The target is Protein N-acetyltransferase, RimJ/RimL family, from Fusobacteriaceae.

Target sequence: MGNIKKGDQLVIILRKTTITDIPRIYENLHLHYVEKYCKNEKEKQWDLHNKWYRFLINSPTYKLYTVEDMRKEFIGTVMFELQEEIGVISIFLVPKARHRGYSPILINASIEELKFENPEISLVLAYILEENENSQGAFKKAGFIPDGTEEYKGVEHLLFMKIIEKGHD

Starting minibinder sequence: PSLEELAERIKAGSAEAIVMFLEKVRDNYDLKYARIYADVMEALIIQASKAGDEEGERLFKALDELFEIHEKN

Folding the sequences together gives this model.
């Protein structure tokens, strides 16, 4: 469990995702992604979401973290997809939590949690759409360096990377 | 065919590859292939989200089986 501070005050909590988080993830991410693409009934959409996240939670190739405020309200999620020594980070924050300076701190705090459990990780990658300037800024502030463009899941993305050093962090 | 070859055919939409993949994994689940299982699971979910009734039902059945195999291991 990680505690994230802004200044001297604890403002958000980072913890491992459990199956009880899946409905809150669904309600927040579903509204942003599914309306345009999914043709299935609402019950089937939930079933797909629930199966996917239960799979991710139990898979050794993923690490999921849930972000909450001090009142235990859902703020976001961080996911790492792992392959050998590389982790690919994805981050989502609810709209009300954006633009408060949380993202760079959260990115680095989640990397510290990842390293603790997976000390072999030496490189973290983020794939960011060119039009997503806010994410680009957040990852730069977190110490990521842009490294060109690359097709990721069928769409061209900017690649950002951060080298992770052992024993000092 | 290898699990890697079947996974690529599943991503391309092959229903036959789904059947063959499940036959191989049903009794031979091995976490060294966890990445391949993740790729197949994601592909089936994406396809099921877009599918009509009959194709969707087959994809949900395949998803259910792969999910149950994963949960047991």
């Amino acid at each position: 469990m990680g505690n994230i501070k802004k200044g001297d005050q604890l403002v958000i909590i980072l913890r491992k995702t459990t199956i009880t988080d899946i409905p809150r993830i669904y309600e927040n991410l579903h509204l942003h992604y599914v309306e345009k693409y999914c043709k299935n009934e609402k019950e089937k959409q939930w079933d797909l979401h629930n199966k996917w996240y239960r799979f991710l939670i139990n898979s050794p190739t993923y690490k999921l973290y849930t972000v909450e405020d001090m009142r235990k309200e859902f703020i976001g999620t961080v996911m790492f997809e792992l392959q050998e020594e590389i982790g690919v980070i994805s981050i989502f924050l609810v709209p009300k939590a954006r633009h408060r300076g949380y993202s760079p701190i959260l990115i680095n705090a989640s990397i510290e949690e990842l390293k603790f459990e997976n000390p072999e990780i030496s490189l973290v990658l983020a794939y960011i759409l060119e039009e997503n300037e806010n994410s680009q800024g957040a990852f730069k502030k977190a110490g990521f360096i842009p490294d060109g463009t690359e097709e990721y899941k069928g769409v061209e993305h900017l690649l950002f990377m951060k080298i992770i050093e052992k024993g000092h962090d | 065919p290898s699990l890697e070859e079947l996974a690529e055919r599943i991503k391309a939409g092959s229903a036959e590859a789904i059947v063959m993949f499940l036959e191989k994994v049903r009794d031979n689940y091995d976490l060294k292939y966890a990445r391949i299982y993740a790729d197949v699971m994601e592909a089936l979910i994406i396809q099921a989200s877009k599918a009509g009734d009959e194709e969707g039902e087959r994809l949900f059945k395949a998803l259910d089986e792969l999910f149950e195999i994963h949960e047991k291991n």

All structures and binding effects here are computed with a model, not measured.

How does predicted affinity respond to changing binder glutamate 42 to isoleucine?

Result: Predicted affinity falls. Glu42, on the binder's third helix, rests against target Trp52 and forms a salt bridge with target Lys153. Isoleucine keeps the tryptophan contact but has no charge to offer the lysine, which probably explains the drop. The starting sequence remains the working design.

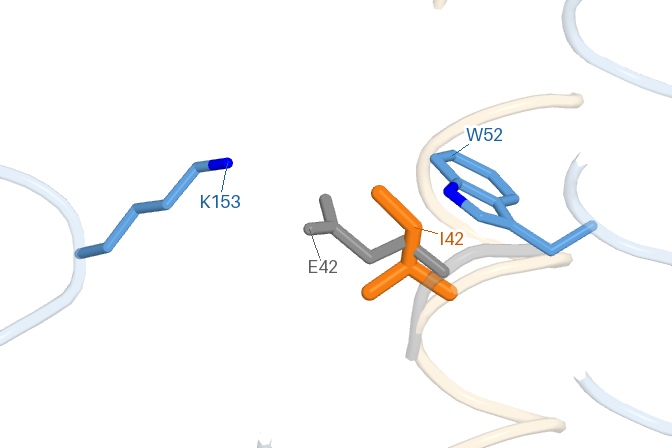
Binder glutamate 42 to isoleucine, with the old side chain gray, the new one orange, and target Trp52 and Lys153 blue. Dashes in these pictures mark polar contacts in a single prediction; the description keeps to bonds found in a majority of the models.

Would it hurt binding to change binder alanine 34 to arginine and phenylalanine 60 to isoleucine?

Result: No, the pair is predicted to be essentially neutral, and neither change is kept. Arg34 retains alanine's contact with target Pro60 and adds a backbone hydrogen bond to target Thr61. On the fourth helix, Phe60 lies against target Lys44 and Leu48, whereas Ile60 only grazes that region. A gain may offset a loss, or both may matter little.

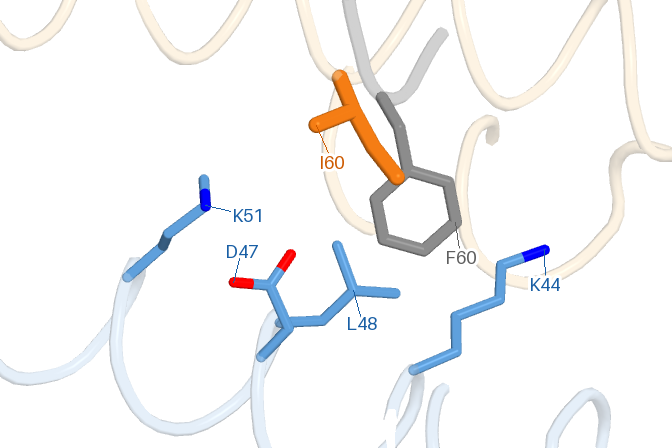
Binder phenylalanine 60 to isoleucine, with target Lys44, Asp47, Leu48 and Lys51.

What binding outcome should we expect from binder leucine 63 to tyrosine?

Result: Binding is likely impaired relative to the working design. Leu63 hardly reaches target Leu48. Tyrosine presses against target Leu48 and Lys51 and hydrogen bonds to the target backbone, but binder Ile45 loses contact with target Trp52. These contacts do not clearly explain the decline, and leucine stays.

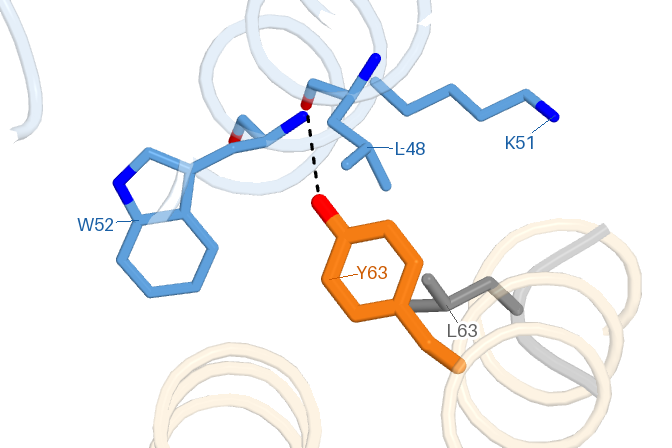
Binder leucine 63 to tyrosine, with target Leu48, Lys51 and Trp52.

What does binder glutamate 71 to tyrosine do to the strength of the complex?

Result: It weakens the modelled complex. Near the end of the fourth helix, Glu71 forms a salt bridge with target Arg54 and a hydrogen bond to target Asn58. The mutant cannot be placed reliably, so the cause is an inference: neutral tyrosine cannot replace the charge pairing. Glutamate stays.

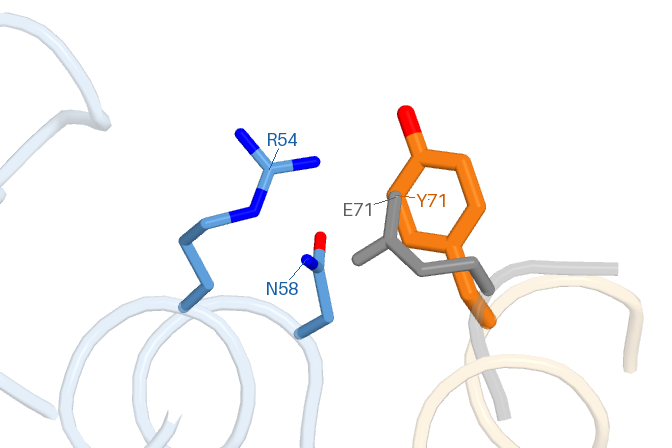
Binder glutamate 71 to tyrosine, with target Arg54 and Asn58.

Which way does predicted affinity move with binder alanine 38 to methionine?

Result: Predicted affinity falls, and the mutant is set aside. Ala38, on the third helix, tucks its methyl group against target Phe55 and Tyr62. Methionine may be too long for that space, although the mutant's position on the target is uncertain.

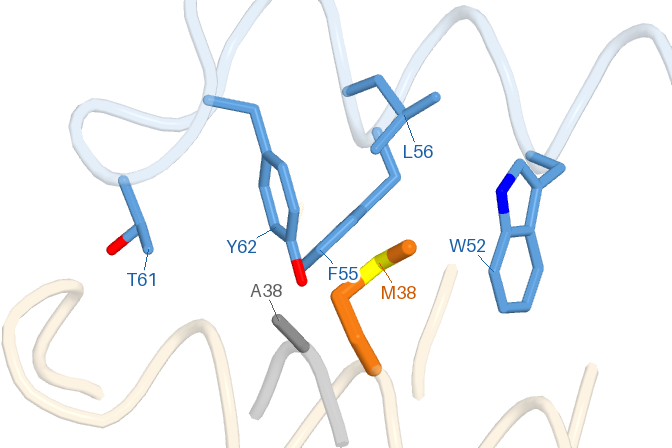
Binder alanine 38 to methionine, with target Trp52, Phe55, Leu56, Thr61 and Tyr62.

Before we order binder alanine 38 to tyrosine, should we expect it to hurt binding?

Result: Yes, predicted binding suffers badly. A bulky ring replaces the methyl group beside target Phe55 and Tyr62, and no dependable arrangement of the complex emerges. Together with methionine, this suggests a tight spot where the cost grows with size. Alanine remains.

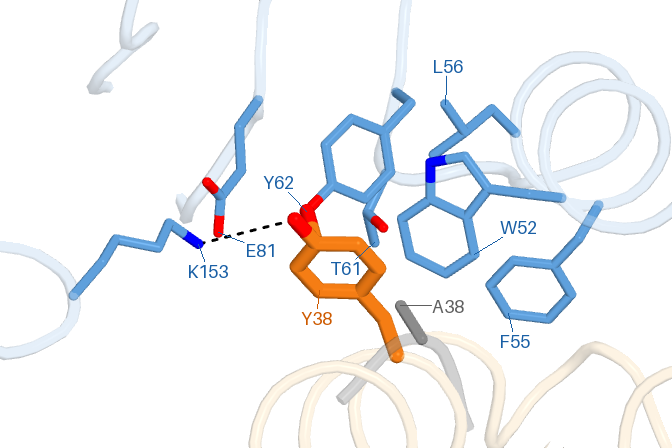
Binder alanine 38 to tyrosine, with target residues including Trp52, Phe55 and Tyr62.

How should binder leucine 31 to isoleucine, together with alanine 51 to glutamine, compare with the working design?

Result: Expected binding is comparable, and neither change is kept. Both positions lie in binder loops. Isoleucine covers target Pro60 as leucine does, a similar hydrocarbon doing a similar job. Ala51 only brushes target Asn40, and glutamine finds no lasting partner.

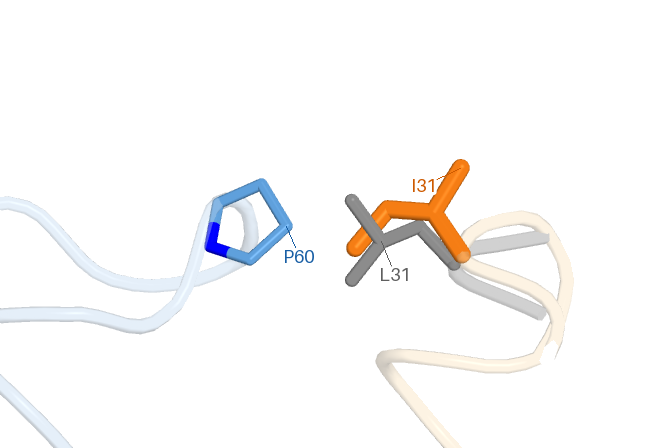
Binder leucine 31 to isoleucine, with target Pro60.

What happens to the strength of the complex with binder lysine 50 to asparagine?

Result: Nothing notable is predicted, so lysine stays. At the end of the third helix, Lys50 skims target Asn40, while asparagine skims target Tyr37. Neither engages firmly, which may be why removing the charge matters little.

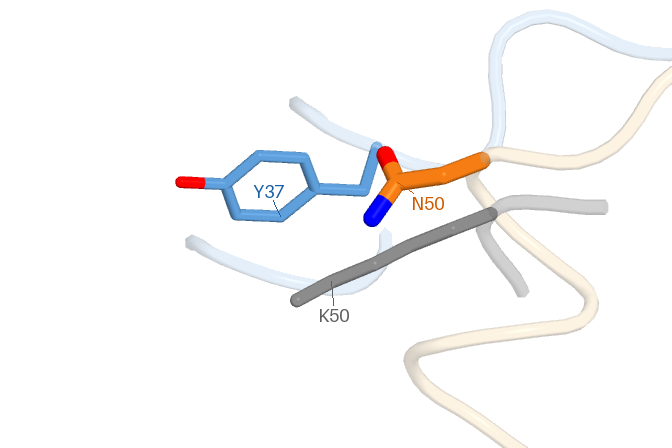
Binder lysine 50 to asparagine, with target Tyr37.

How does predicted affinity respond to binder glutamate 42 to methionine plus leucine 63 to aspartate?

Result: Predicted affinity falls sharply, and both changes are dropped. Methionine cannot keep the salt bridge to target Lys153, and aspartate would bring a charge near hydrophobic target Leu48. Either could hurt, but the mutant has no trustworthy structure and the effects cannot be separated.

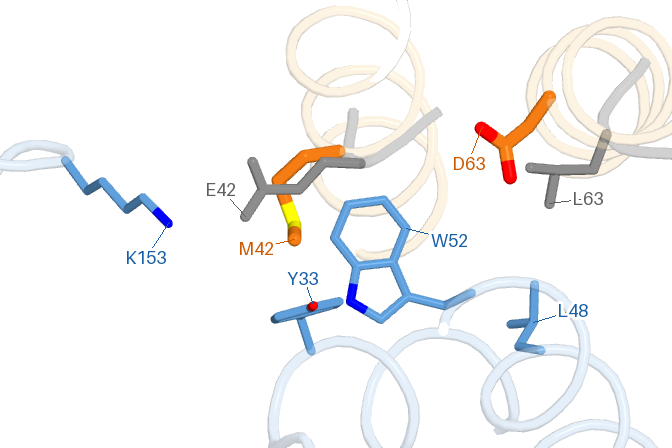
Binder glutamate 42 to methionine and leucine 63 to aspartate, with target Tyr33, Leu48, Trp52 and Lys153.

Does binder leucine 63 to tryptophan hurt binding to the target?

Result: No, the prediction is essentially neutral, and leucine stays. Tryptophan turns a faint touch on target Leu48 into packing against target Leu48, Lys51 and Trp52. Meanwhile, binder Glu42 and Ile45 lose their hold on Trp52, so the ring may simply trade contacts. Since tryptophan is tolerated, size alone cannot explain the tyrosine result.

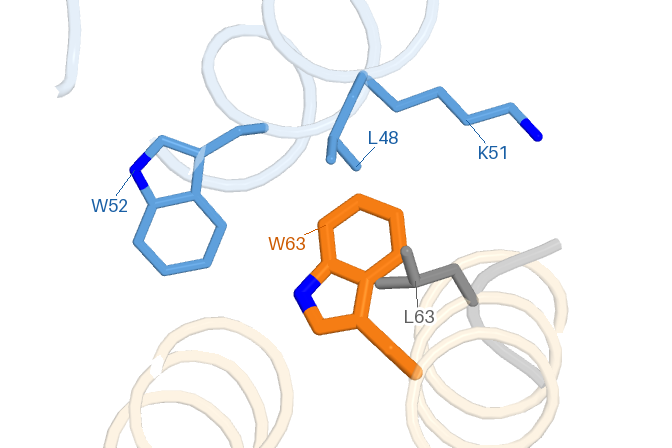
Binder leucine 63 to tryptophan, with target Leu48, Lys51 and Trp52.

What is the expected binding outcome of binder aspartate 64 to tyrosine?

Result: Expected binding is greatly impaired relative to the working design. Asp64, on the fourth helix, forms a salt bridge with target Lys51, despite sitting near the like charge of target Asp47. Tyrosine removes the charge and adds bulk, and either may be responsible. The mutant has no reliable placement and is discarded.

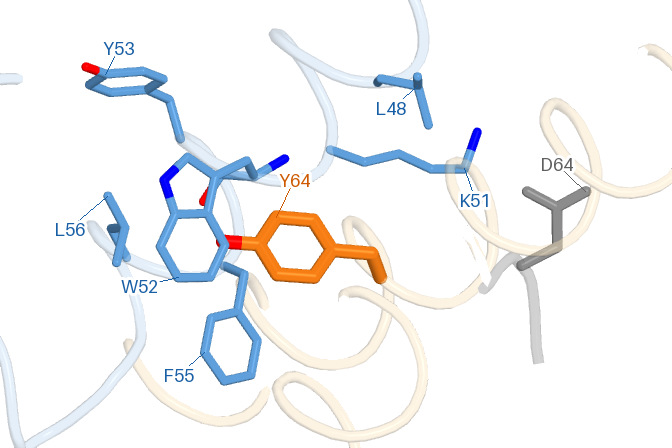
Binder aspartate 64 to tyrosine, overlaid on the earlier design's pose, with target residues including Leu48, Lys51 and Trp52.

What do binder alanine 34 to serine and aspartate 64 to tryptophan do to the complex?

Result: They greatly weaken the modelled complex, leaving its geometry uncertain. Serine adds polarity where alanine meets target Pro60, and tryptophan gives up the salt bridge to target Lys51. The previous mutant makes position 64 a suspect, but serine's share is unknown. Neither change is kept.

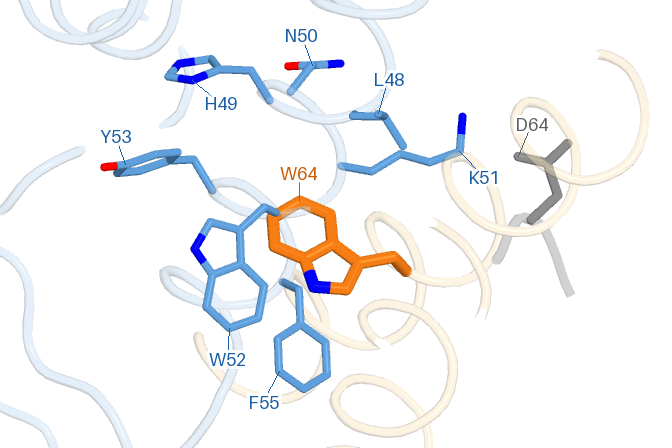
Binder aspartate 64 to tryptophan, overlaid on the earlier design's pose, with target residues including Leu48, Lys51 and Trp52.

Where does predicted affinity go with binder phenylalanine 60 to tryptophan?

Result: Predicted affinity holds steady. The larger ring still leans on target Leu48 but no longer on target Lys44, while contacts elsewhere come and go. Extra aromatic surface seems to buy nothing here, and the working design is unchanged.

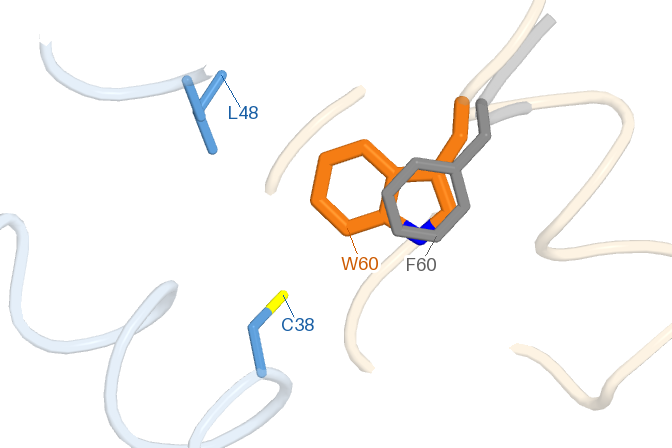
Binder phenylalanine 60 to tryptophan, with the old binder overlaid on the new pose beside target Cys38 and Leu48.

Before we order binder phenylalanine 60 to lysine, should we expect it to hurt binding?

Result: No, predicted binding improves greatly, and this mutant becomes the working design. The ring's packing on target Lys44 and Leu48 disappears, and Lys60 sits near the like charge of target Lys51, so its own contacts do not explain the gain.

Elsewhere, binder Ala48 moves its backbone hydrogen bond from target Asn40 to target Lys44, and binder Ala51 also bonds to Lys44. Binder Asp64 is no longer close to target Asp47, though binder Glu71 loses its salt bridge. The benefit may come from this wider resettling of the interface.

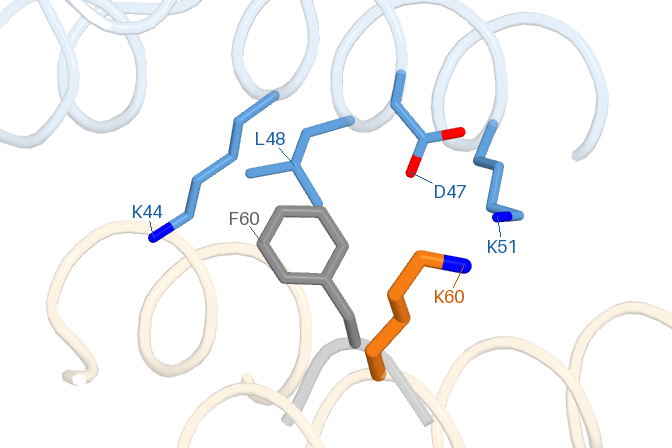
Binder phenylalanine 60 to lysine, with target Lys44, Asp47, Leu48 and Lys51.

How should binder leucine 63 to isoleucine fare against the working design?

Result: Expected binding improves, and isoleucine is carried forward with Lys60. In the working design, Leu63 now rests on target Lys51. Isoleucine only grazes target Leu48 and Lys51, and binder Ala38 loses contact with target Phe55. Branching nearer the backbone might suit this spot, but the contacts offer no clear reason.

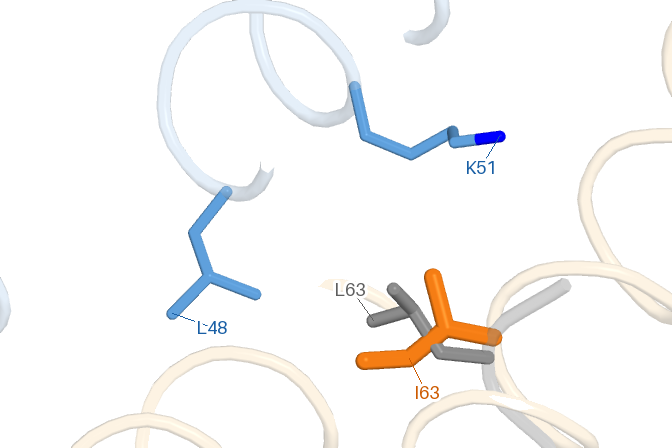
Binder leucine 63 to isoleucine, with target Leu48 and Lys51.

What does binder arginine 35 to proline do to the strength of the complex?

Result: Nothing notable is predicted. Arg35, early in the third helix, lies against target Thr61 and forms a salt bridge with target Glu81. Proline keeps only the Thr61 contact, while binder Ser49 gains a backbone hydrogen bond to target Lys44. The bridge appears dispensable, or its loss is offset. Arginine stays.

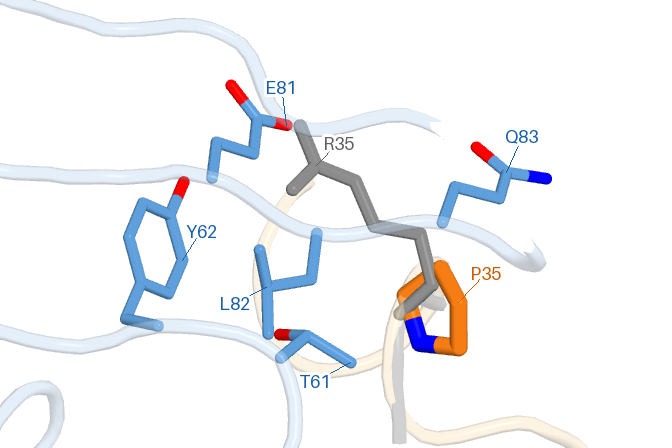
Binder arginine 35 to proline, with target Thr61, Tyr62, Glu81, Leu82 and Gln83.

How does predicted affinity respond to binder aspartate 53 to glycine and phenylalanine 67 to leucine?

Result: Predicted affinity rises, and both changes join the working design. Loop position 53 has no steady target partner before or after. Leu67 meets target Lys51, Arg54 and Phe55, just as phenylalanine does.

Binder Glu71 regains its salt bridge with target Arg54 but loses its hydrogen bond to target Asn58, and binder Ala38 shifts from target Tyr62 to Phe55. A smaller side chain or a more flexible loop could allow this adjustment, so neither change can take the credit alone.

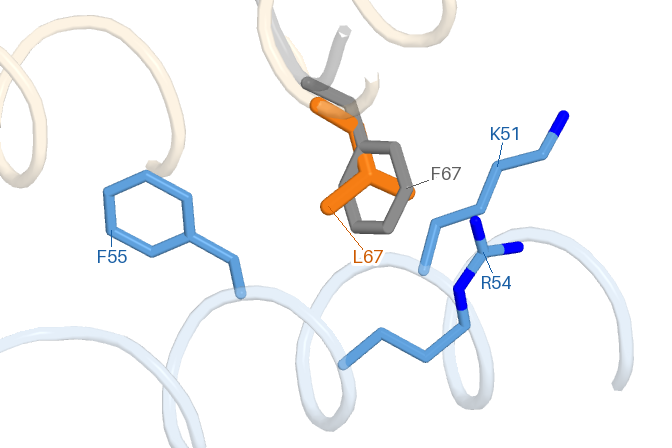
Binder phenylalanine 67 to leucine, with target Lys51, Arg54 and Phe55.

Would binder methionine 41 to phenylalanine hurt binding?

Result: No, it is predicted to be essentially neutral. Met41, midway along the third helix, nestles against target Trp52 and Phe55. Phenylalanine keeps those contacts and also reaches target Lys51. This aromatic patch seems to accept either hydrophobic side chain, and methionine stays.

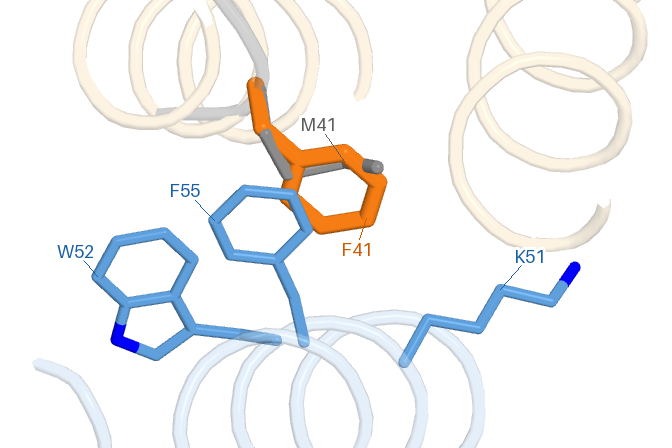
Binder methionine 41 to phenylalanine, with target Lys51, Trp52 and Phe55.

The best design overall combines aspartate 53 to glycine, phenylalanine 60 to lysine, leucine 63 to isoleucine and phenylalanine 67 to leucine. Its predicted binding is far better than that of the starting design, and its interface is modelled with confidence.

Final sequence: PSLEELAERIKAGSAEAIVMFLEKVRDNYDLKYARIYADVMEALIIQASKAGGEEGERLKKAIDELLEIHEKN

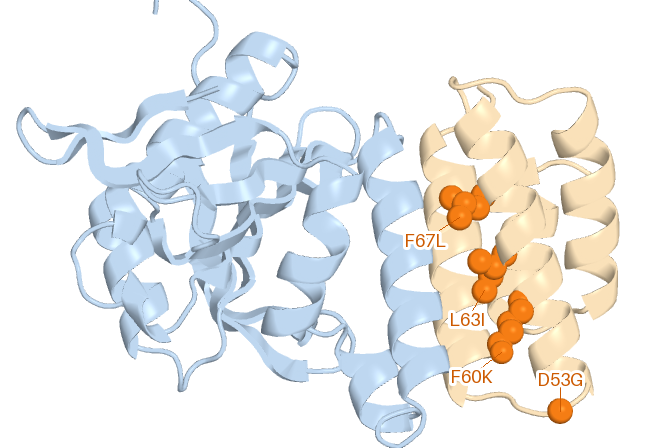
The whole final complex, with the target pale blue, the binder pale orange, and side chains that differ from the start as orange spheres.

So what does this target want from a binder? The predictions favor a largely hydrophobic face on the third helix: a small Ala38 against target Phe55, methionine or phenylalanine at 41 against target Trp52 and Phe55, and Ile45 and Ile46 around target Tyr33. Binder Ala48 and Ala51 add backbone hydrogen bonds to target Lys44. The predictions also favor acidic side chains at binder positions 42, 64 and 71, paired respectively with target Lys153, Lys51 and Arg54.

On the fourth helix, they prefer lysine to an aromatic ring at 60, isoleucine at 63, and leucine at 67, the last tested only alongside Gly53. They argue against enlarging Ala38, placing tyrosine at 63, or exchanging those acidic side chains for hydrophobic or aromatic ones.